# Side-chain edits in a nanobody designed against Avd

The target was the bacterial diversity-generating retroelement protein Avd: MKESPIFVKTYDYTKWLLEHTIKFPKSQRFVMAKRVEEAALNFHDLLLLAVKEDKDKKAVLNQASFELERLKHYMRLCKDLNIISLNQYEFSSKEIVGIGRLLGGWLKKLQ

The starting nanobody, numbered sequentially rather than by an antibody scheme, was: QVQLVESGGGVVQTGDSLMLSCTVSGHSSSFLNMGWFRQTPRKQREFVAAIIVSSGDTIYGNSVKGRFTVSRDNAKNMVYLRMNSLKPEDTAVYFCAVRVLYPSSSGRLLLSDYWGQGTQVTVSS

Co-folded model of the target and the binder:
């Protein structure tokens, strides 16, 4: 299957995130790590579903947009709580913005 | 199908060094991290150290940074924890762990953590 840029970037970002959440601090770590991991995995899975969906494709992609927005907010919270470094947050933010632009383009094509 | 067996634990004195080993059976390019956690009776399991498999980069918990070193031997499918300058607060059961990311047949991503049985490290004052 040909990999469009959104799938490649999403897989690479998700892999990066999962490699780094293992270090999250123990106190509230289970809650915070779980929320960012789930948001990233849900986003990936919704993109996969959208490829196969004929009549509800726009609704699925809007759901994916919500998951990406959740991830953005949780990553900002992780930075504010010093769970991730500023450099990690900057990398994450840049990747999320890039993925969001690709998603926005996909949604516009469905109008 | 991933099995982990730790060894090398024991009783040592404050200031001593100790090396833990973990044999990992079941090899996969889907491994994300290989590393170590520890648990004391009164606390939840604490992250100690890990290697990011794709880059070889190492990650350390704050309480062990500068004292512990994690490494791996790809040929023997082993991961190690060298513990220097041991303190009584390092007393714990140490667990080897791997994190695996599987693509399913549908392409959905499945995340799994595998744990060993643990090995006791006791540091006497």
């Amino acid at each position: 299957m040909k990999e469009s840029p959104i799938f490649v970037k999403t897989y690479d970002y998700t892999k990066w995130l999962l490699e780094h959440t293992i270090k999250f601090p123990k106190s509230q770590r289970f809650v915070m790590a779980k929320r960012v991991e789930e948001a990233a995995l849900n986003f990936h899975d919704l993109l996969l579903l959208a490829v196969k969906e004929d009549k509800d494709k726009k609704a699925v992609l809007n759901q994916a947009s919500f998951e990406l927005e959740r991830l953005k907010h949780y990553m900002r919270l992780c930075k504010d709580l010093n769970i991730i470094s500023l450099n990690q947050y900057e990398f994450s933010s840049k990747e999320i913005v890039g993925i969001g632009r690709l998603l926005g383009g996909w949604l516009k094509k469905l109008q | 199908q991933v099995q982990l067996v730790e060894s090398g634990g024991g009783v040592v004195q404050t200031g001593d060094s100790l090396m833990l080993s973990c044999t990992v059976s079941g090899h996969s390019s889907s491994f994300l991290n290989m590393g170590w956690f520890r648990q004391t009776p009164r606390k939840q399991r604490e992250f100690v150290a890990a290697i990011i498999v794709s880059s070889g980069d190492t990650i350390y918990g704050n309480s062990v940074k500068g004292r512990f070193t994690v490494s791996r031997d790809n040929a023997k499918n082993m991961v190690y924890l060298r513990m220097n300058s041991l303190k009584p607060e390092d007393t714990a059961v140490y667990f080897c762990a791997v994190r695996v990311l599987y693509p399913s047949s549908s392409g959905r991503l499945l995340l799994s953590d595998y744990w060993g049985q643990g090995t006791q490290v006791t540091v006497s004052s």

All structures and binding effects reported here were predicted by computation, not measured in a laboratory.

## 1. Leu111Lys

The first candidate placed lysine at binder position 111 in CDR3, where leucine had packed against the target's Leu18. Engineered into the starting design, which served as the initial baseline, Leu111Lys was predicted to loosen binding greatly and was set aside. No reliable pose emerged, so contacts could not explain the result. This version of the interface may have accommodated a charge beside Leu18 poorly.

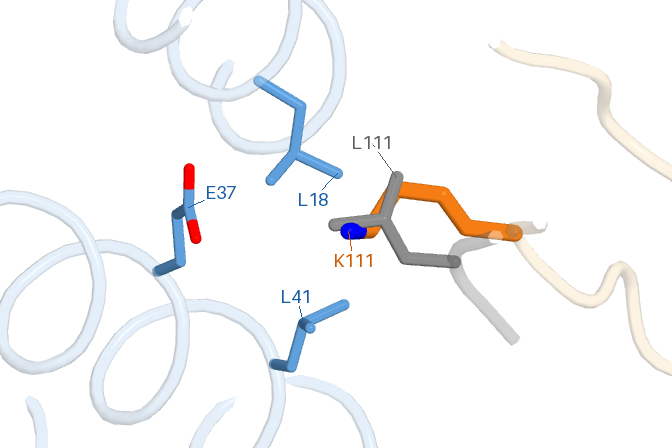
Leu111Lys laid onto the baseline pose, with the old side chain in gray, the new one in orange and target residues Leu18, Glu37 and Leu41 in blue. Throughout, dashed lines are the polar contacts of just the one model drawn; the discussion ignores those that don't recur across predictions.

## 2. Ser54Gly

Ser54, in the binder's CDR2, hydrogen-bonded to the target's Lys15 and Glu19 before its replacement by glycine. The prediction for Ser54Gly was approximately affinity-neutral, and the baseline stood. Glycine made no steady contact with Avd, which suggested that the serine's hydrogen bonds added little, perhaps because water could satisfy the same charged groups.

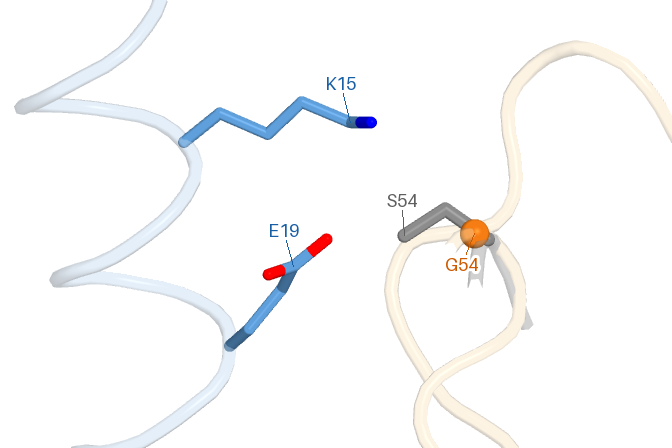
Ser54Gly with target residues Lys15 and Glu19.

## 3. Leu101Ala

This edit shortened the binder's CDR3 residue Leu101, which also rested on the target's Leu18, to alanine. Variant Leu101Ala was classed as strongly affinity-lowering in the prediction and was dropped. The complex could not be modelled with confidence. A methyl group was probably too short to cover the hydrophobic surface that leucine had buried.

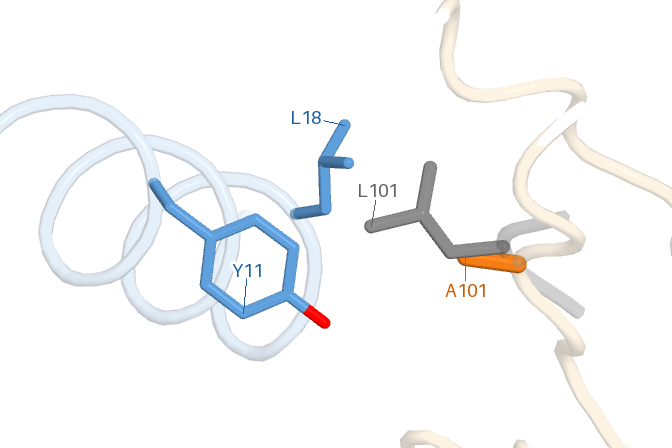
Leu101Ala with target residues Tyr11 and Leu18.

## 4. Arg99Tyr

Arg99 in the binder's CDR3 hydrogen-bonded to the target's Thr21 and Leu18 backbone, and formed a salt bridge with its Glu37. Introduced into the baseline, Arg99Tyr was predicted to weaken binding severely and was not retained. The candidate had no dependable pose. Tyrosine, although large and able to hydrogen-bond, presumably could not replace a charged guanidinium group that engaged several partners at once.

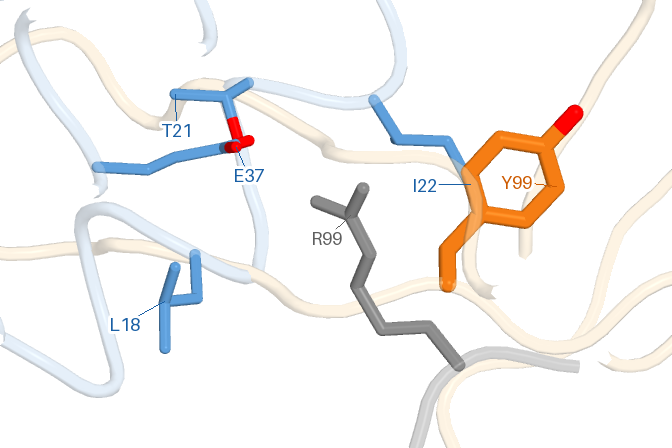
Arg99Tyr laid onto the baseline pose, with target residues Leu18, Thr21, Ile22 and Glu37.

## 5. Leu32Ile

The binder's CDR1 residue Leu32, lying against Lys15, Leu18 and Glu19 of a target helix, was exchanged for its isomer. The computed effect of Leu32Ile was affinity-enhancing, and this candidate became the baseline. Isoleucine touched the same residues, while the binder's Arg99 gained packing against the target's Ile22. Branching nearer the backbone may have improved the fit without altering the hydrophobic character of the site.

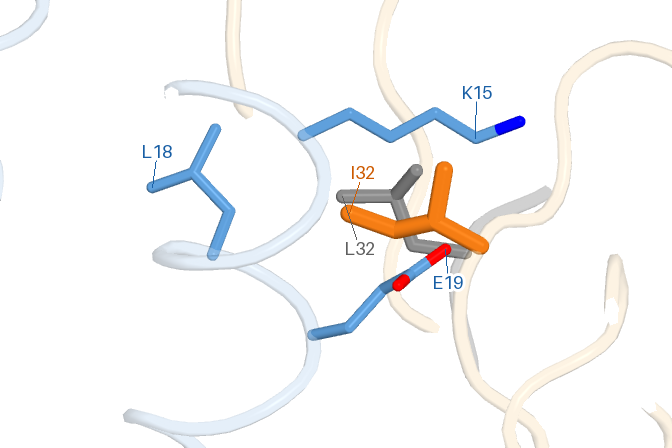
Leu32Ile with target residues Lys15, Leu18 and Glu19.

## 6. Arg99Asp

Aspartate was next substituted for the binder's Arg99, which now contacted the target's Ile22 as well as Leu18, Thr21 and Glu37. Variant Arg99Asp was predicted to lower affinity sharply, leaving the baseline unchanged. No credible binding arrangement was obtained. The short acidic side chain probably could not reach the arginine's hydrogen-bond partners, and its charge would tend to repel Glu37.

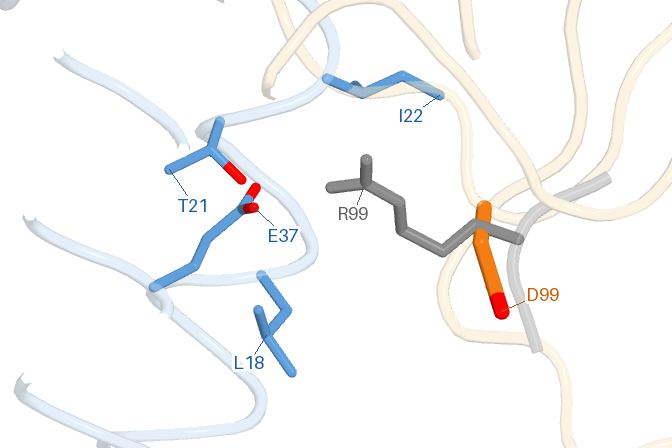
Arg99Asp laid onto the baseline pose, with target residues Leu18, Thr21, Ile22 and Glu37.

## 7. Arg108Leu

Arg108 of the binder's CDR3 packed against the target's Asp45, with which it had also formed a salt bridge in the starting model. Built into the baseline, Arg108Leu was expected to loosen binding and was discarded. Leucine still touched Asp45, so the likely cost lay in setting a nonpolar group beside a carboxylate where a positive charge had been.

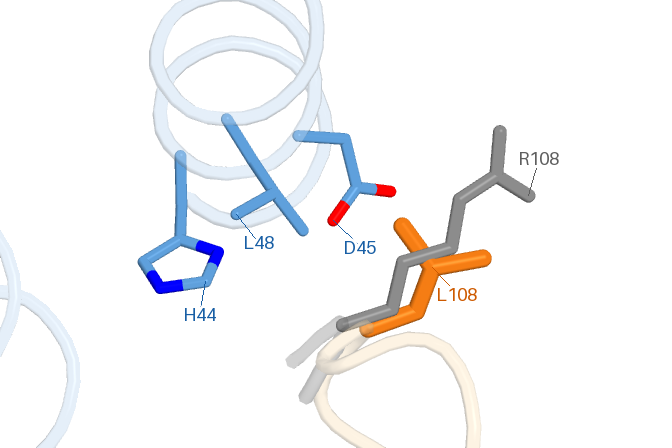
Arg108Leu with target residues His44, Asp45 and Leu48.

## 8. Leu111Lys with Ile32 present

Lysine again replaced the binder's Leu111, which still packed on the target's Leu18, this time in the design carrying Ile32. Here the prediction for Leu111Lys was affinity-enhancing, and the edit entered the baseline.

Lysine kept the Leu18 contact and reached the target's Glu37, packing against it and forming a salt bridge. Binder Arg99 gained packing on target Leu18, and binder Leu109 shifted from target Leu41 to Thr14. The binder's Ala50 and Ile52 lost contact with the target's Ile22 and His20, respectively.

Lysine plausibly suited a boundary between hydrophobic and acidic surface. Only Ile32 distinguished this candidate from the first, so the effect appeared to depend on background, although the contacts did not reveal why.

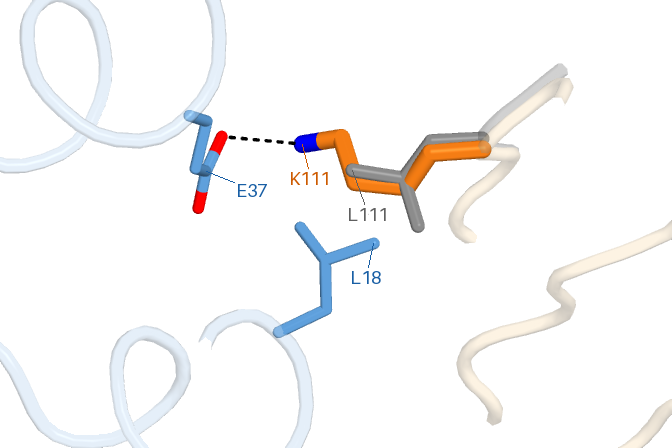
Leu111Lys with target residues Leu18 and Glu37.

## 9. Leu101Met, Tyr102Arg and Pro103Arg

Three consecutive CDR3 residues of the binder were edited together. Leu101 packed on the target's Tyr11, Lys15 and Leu18, whereas neither Tyr102 nor Pro103 made steady contact. The combined variant was predicted to enhance affinity, and all three edits were carried forward.

Met101 kept the leucine's partners and added the target's Thr14, Arg103 packed against its Tyr11, and Arg102 remained unengaged. Elsewhere, binder Phe37 reached target Lys26, binder Ala50 regained target Ile22, and binder Arg108 met target Leu48. Flexible methionine may have followed the helix surface more closely, and arginine can lie favorably against an aromatic ring, but no single edit could be credited.

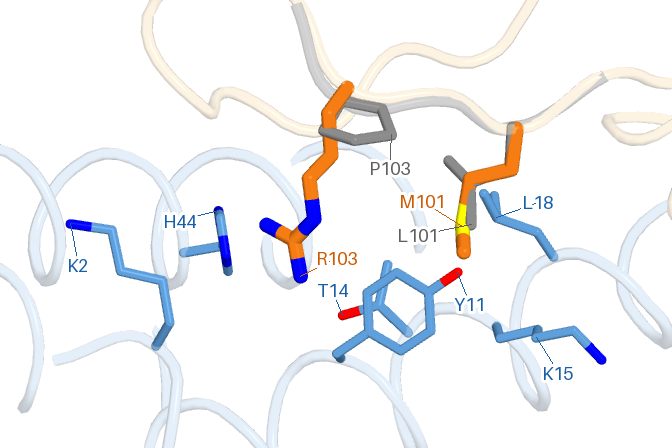
Leu101Met and Pro103Arg with target residues Lys2, Tyr11, Thr14, Lys15, Leu18 and His44.

## 10. Lys111Tyr

The binder's Lys111, packed against the target's Leu18 and Glu37 and salt-bridged to the latter, was changed to tyrosine. Placed in the baseline, Lys111Tyr was predicted to roughly preserve binding, and lysine was kept. Tyrosine retained both packing partners, added the target's Leu41 and hydrogen-bonded to Glu37, while binder Phe37 and Ala50 lost their contacts with target Lys26 and Ile22. A nonpolar body with a polar tip therefore seemed sufficient here, even without a charge.

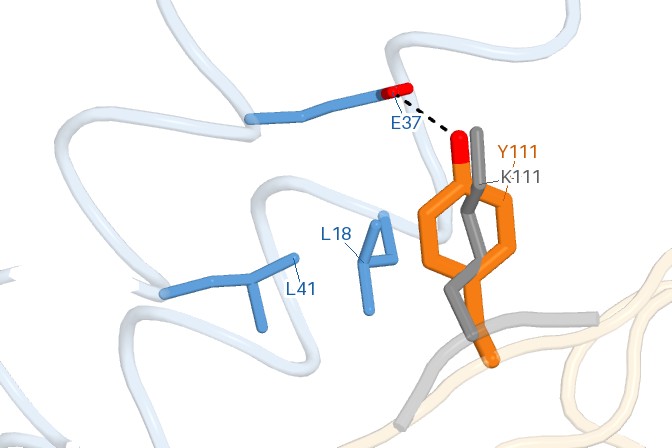
Lys111Tyr with target residues Leu18, Glu37 and Leu41.

## 11. Gly107Pro

Proline was introduced at the binder's Gly107, a CDR3 residue that only grazed the target's His44 and Leu48. The computed effect of Gly107Pro was strongly affinity-reducing, and it was not adopted. Proline brushed the same residues just as lightly, but binder Phe37, Ala50 and Ser54 lost contacts with target Lys26, Ile22 and Lys15, respectively. Local contacts did not explain the penalty; the rigid ring may have disallowed a loop conformation available to glycine.

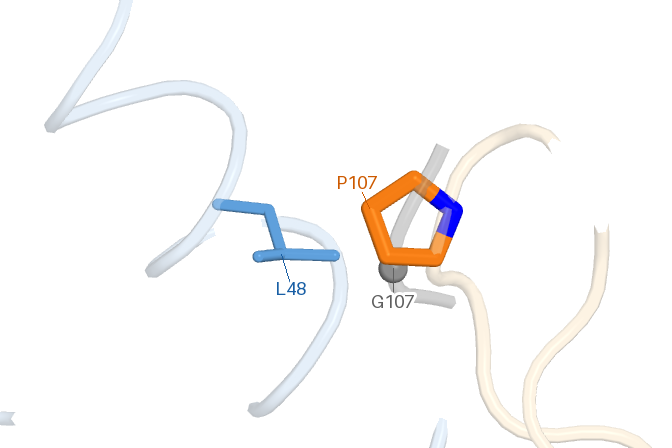
Gly107Pro with target residue Leu48.

## 12. Ile32Tyr, Ser54Gln and Gly107Asp

This candidate altered each of the binder's CDRs. Ile32 had packed on the target's Lys15, Leu18 and Glu19, Ser54 had hydrogen-bonded to Lys15 and Glu19, and Gly107 had lain at the fringe of His44 and Leu48. The variant was predicted to lower affinity substantially and was abandoned. It yielded no trustworthy pose. Crowding by the larger side chains and a loss of flexibility at position 107 were both plausible, but could not be separated.

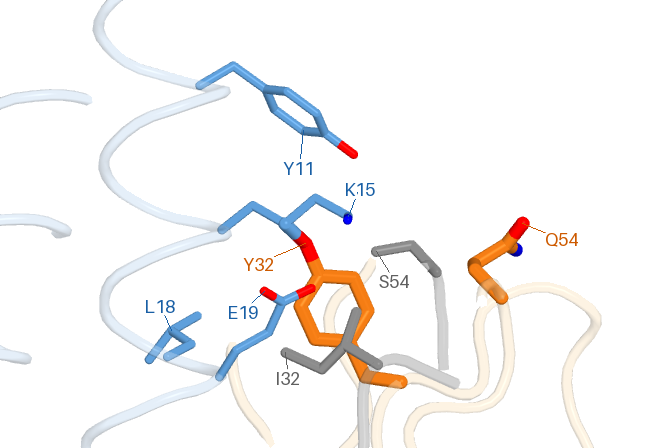
Ile32Tyr and Ser54Gln with target residues Tyr11, Lys15, Leu18 and Glu19.

## 13. Asn33Asp

Asn33 in the binder's CDR1 hydrogen-bonded to the backbone of the target's Glu19 and packed against Glu19 and Ile22. Engineered into the baseline, Asn33Asp was predicted to loosen binding drastically, so asparagine remained. The model settled on no convincing pose. Because the two residues are nearly identical in shape, chemistry was the likely cause: aspartate lacks the amide hydrogen-bond donor and would bring a negative charge close to Glu19.

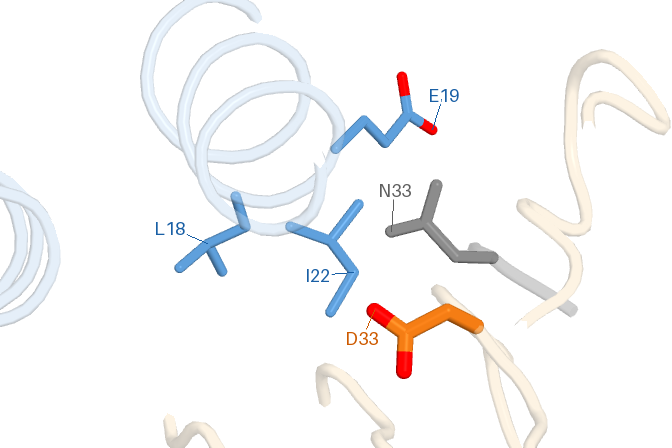
Asn33Asp with target residues Leu18, Glu19 and Ile22.

## 14. Asn33Ile, Ser54Ala and Leu109Gly

These edits replaced the binder's Asn33 and Ser54, both hydrogen-bonded to the target's Glu19, together with CDR3 Leu109, which packed on the target's Tyr11, Thr14 and His44. The prediction for the set was markedly affinity-reducing, and none was kept. The binder could not be placed with confidence. Since the Ser54 hydroxyl had earlier appeared dispensable, the missing amide at 33 and lost packing at 109 were the likelier causes, though neither was isolated.

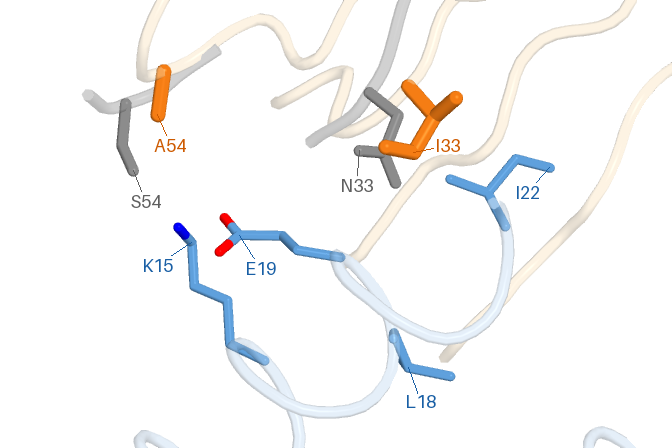
Asn33Ile and Ser54Ala with target residues Lys15, Leu18, Glu19 and Ile22.

## 15. Arg99Gly

Glycine removed the side chain of the binder's Arg99, which packed on the target's Leu18 and Ile22 while maintaining its bonds to Thr21, Glu37 and the Leu18 backbone. Variant Arg99Gly was computed to be strongly affinity-lowering and was not pursued. Again no reliable pose resulted. With aromatic, acidic and minimal replacements all faring similarly, the site appeared to depend on arginine's combination of reach, charge and hydrogen-bond donors.

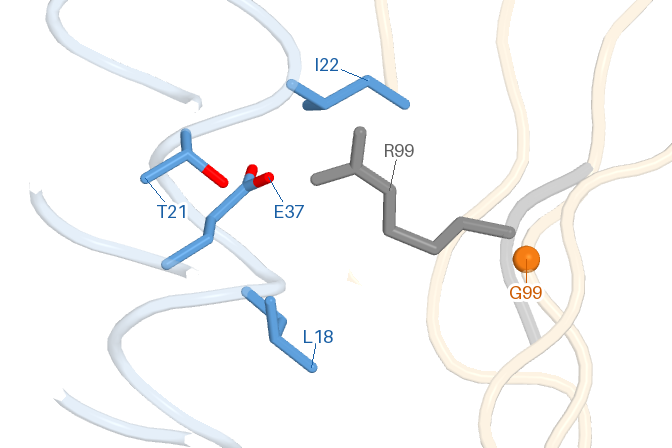
Arg99Gly laid onto the baseline pose, with target residues Leu18, Thr21, Ile22 and Glu37.

## 16. Asn33Gln, Ser106Ile and Arg108Asp

Besides lengthening the binder's Asn33, which contacted the target's Glu19 and Ile22, this candidate changed two CDR3 residues. Ser106 had scarcely reached the target's Leu48 and Lys52, while Arg108 packed on its Asp45 and Leu48 and formed a salt bridge with Asp45. Introduced together, the edits were predicted to weaken binding greatly, and the baseline was retained. No well-defined complex was obtained. Repulsion between Asp108 and the target's Asp45, or a misplaced amide at 33, may have contributed, but individual effects were unresolved.

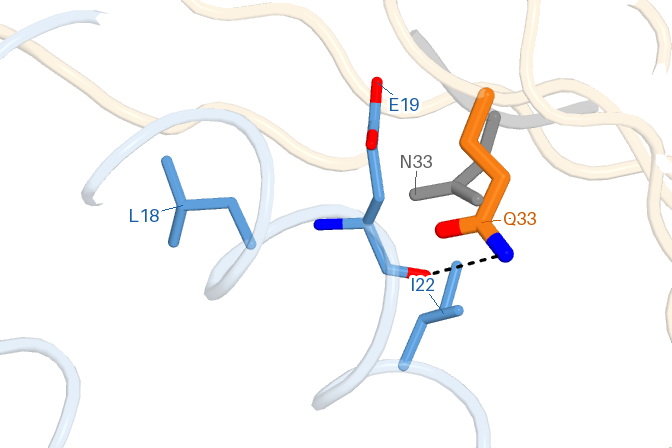
Asn33Gln with target residues Leu18, Glu19 and Ile22.

## The final design and the preferences of Avd

The best design overall was candidate 9, carrying Leu32Ile, Leu101Met, Tyr102Arg, Pro103Arg and Leu111Lys. Its interface was modelled with confidence, and it was predicted to bind far better than the starting nanobody.

Its sequence was: QVQLVESGGGVVQTGDSLMLSCTVSGHSSSFINMGWFRQTPRKQREFVAAIIVSSGDTIYGNSVKGRFTVSRDNAKNMVYLRMNSLKPEDTAVYFCAVRVMRRSSSGRLLKSDYWGQGTQVTVSS

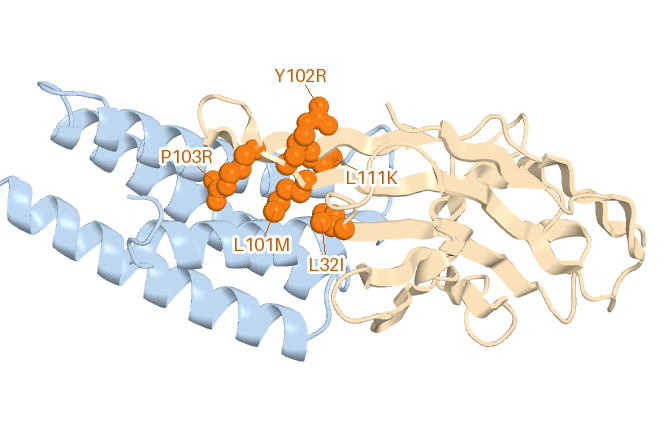
The final complex, with the target in pale blue, the binder in pale orange and side chains that differ from the start as orange spheres.

The predictions favored hydrophobic coverage of the target helix around Leu18, with isoleucine at binder position 32 and a substantial nonpolar side chain, leucine or methionine, at 101. Binder Leu109 and Arg103 extended this coverage over the target's Tyr11, while framework Phe37 and Phe47 joined CDR2 Ala50 around the target's Ile22, although these contributions were not tested individually.

Among polar contacts, the predictions favored binder Arg99 bridging the target's Leu18 backbone, Thr21 and Glu37, binder Asn33 bonded to the target's Glu19 backbone, and binder Arg108 beside the target's Asp45. Once Ile32 was present, position 111 was best served by a long side chain with a polar tip directed at the target's Glu37, with lysine and tyrosine performing comparably. The hydroxyl at binder position 54 appeared optional.

The predictions argued against replacing the binder's Arg99 or Asn33, truncating position 101, putting proline in place of Gly107, or placing acidic side chains near the target's Glu19, Glu37 and, less certainly, Asp45.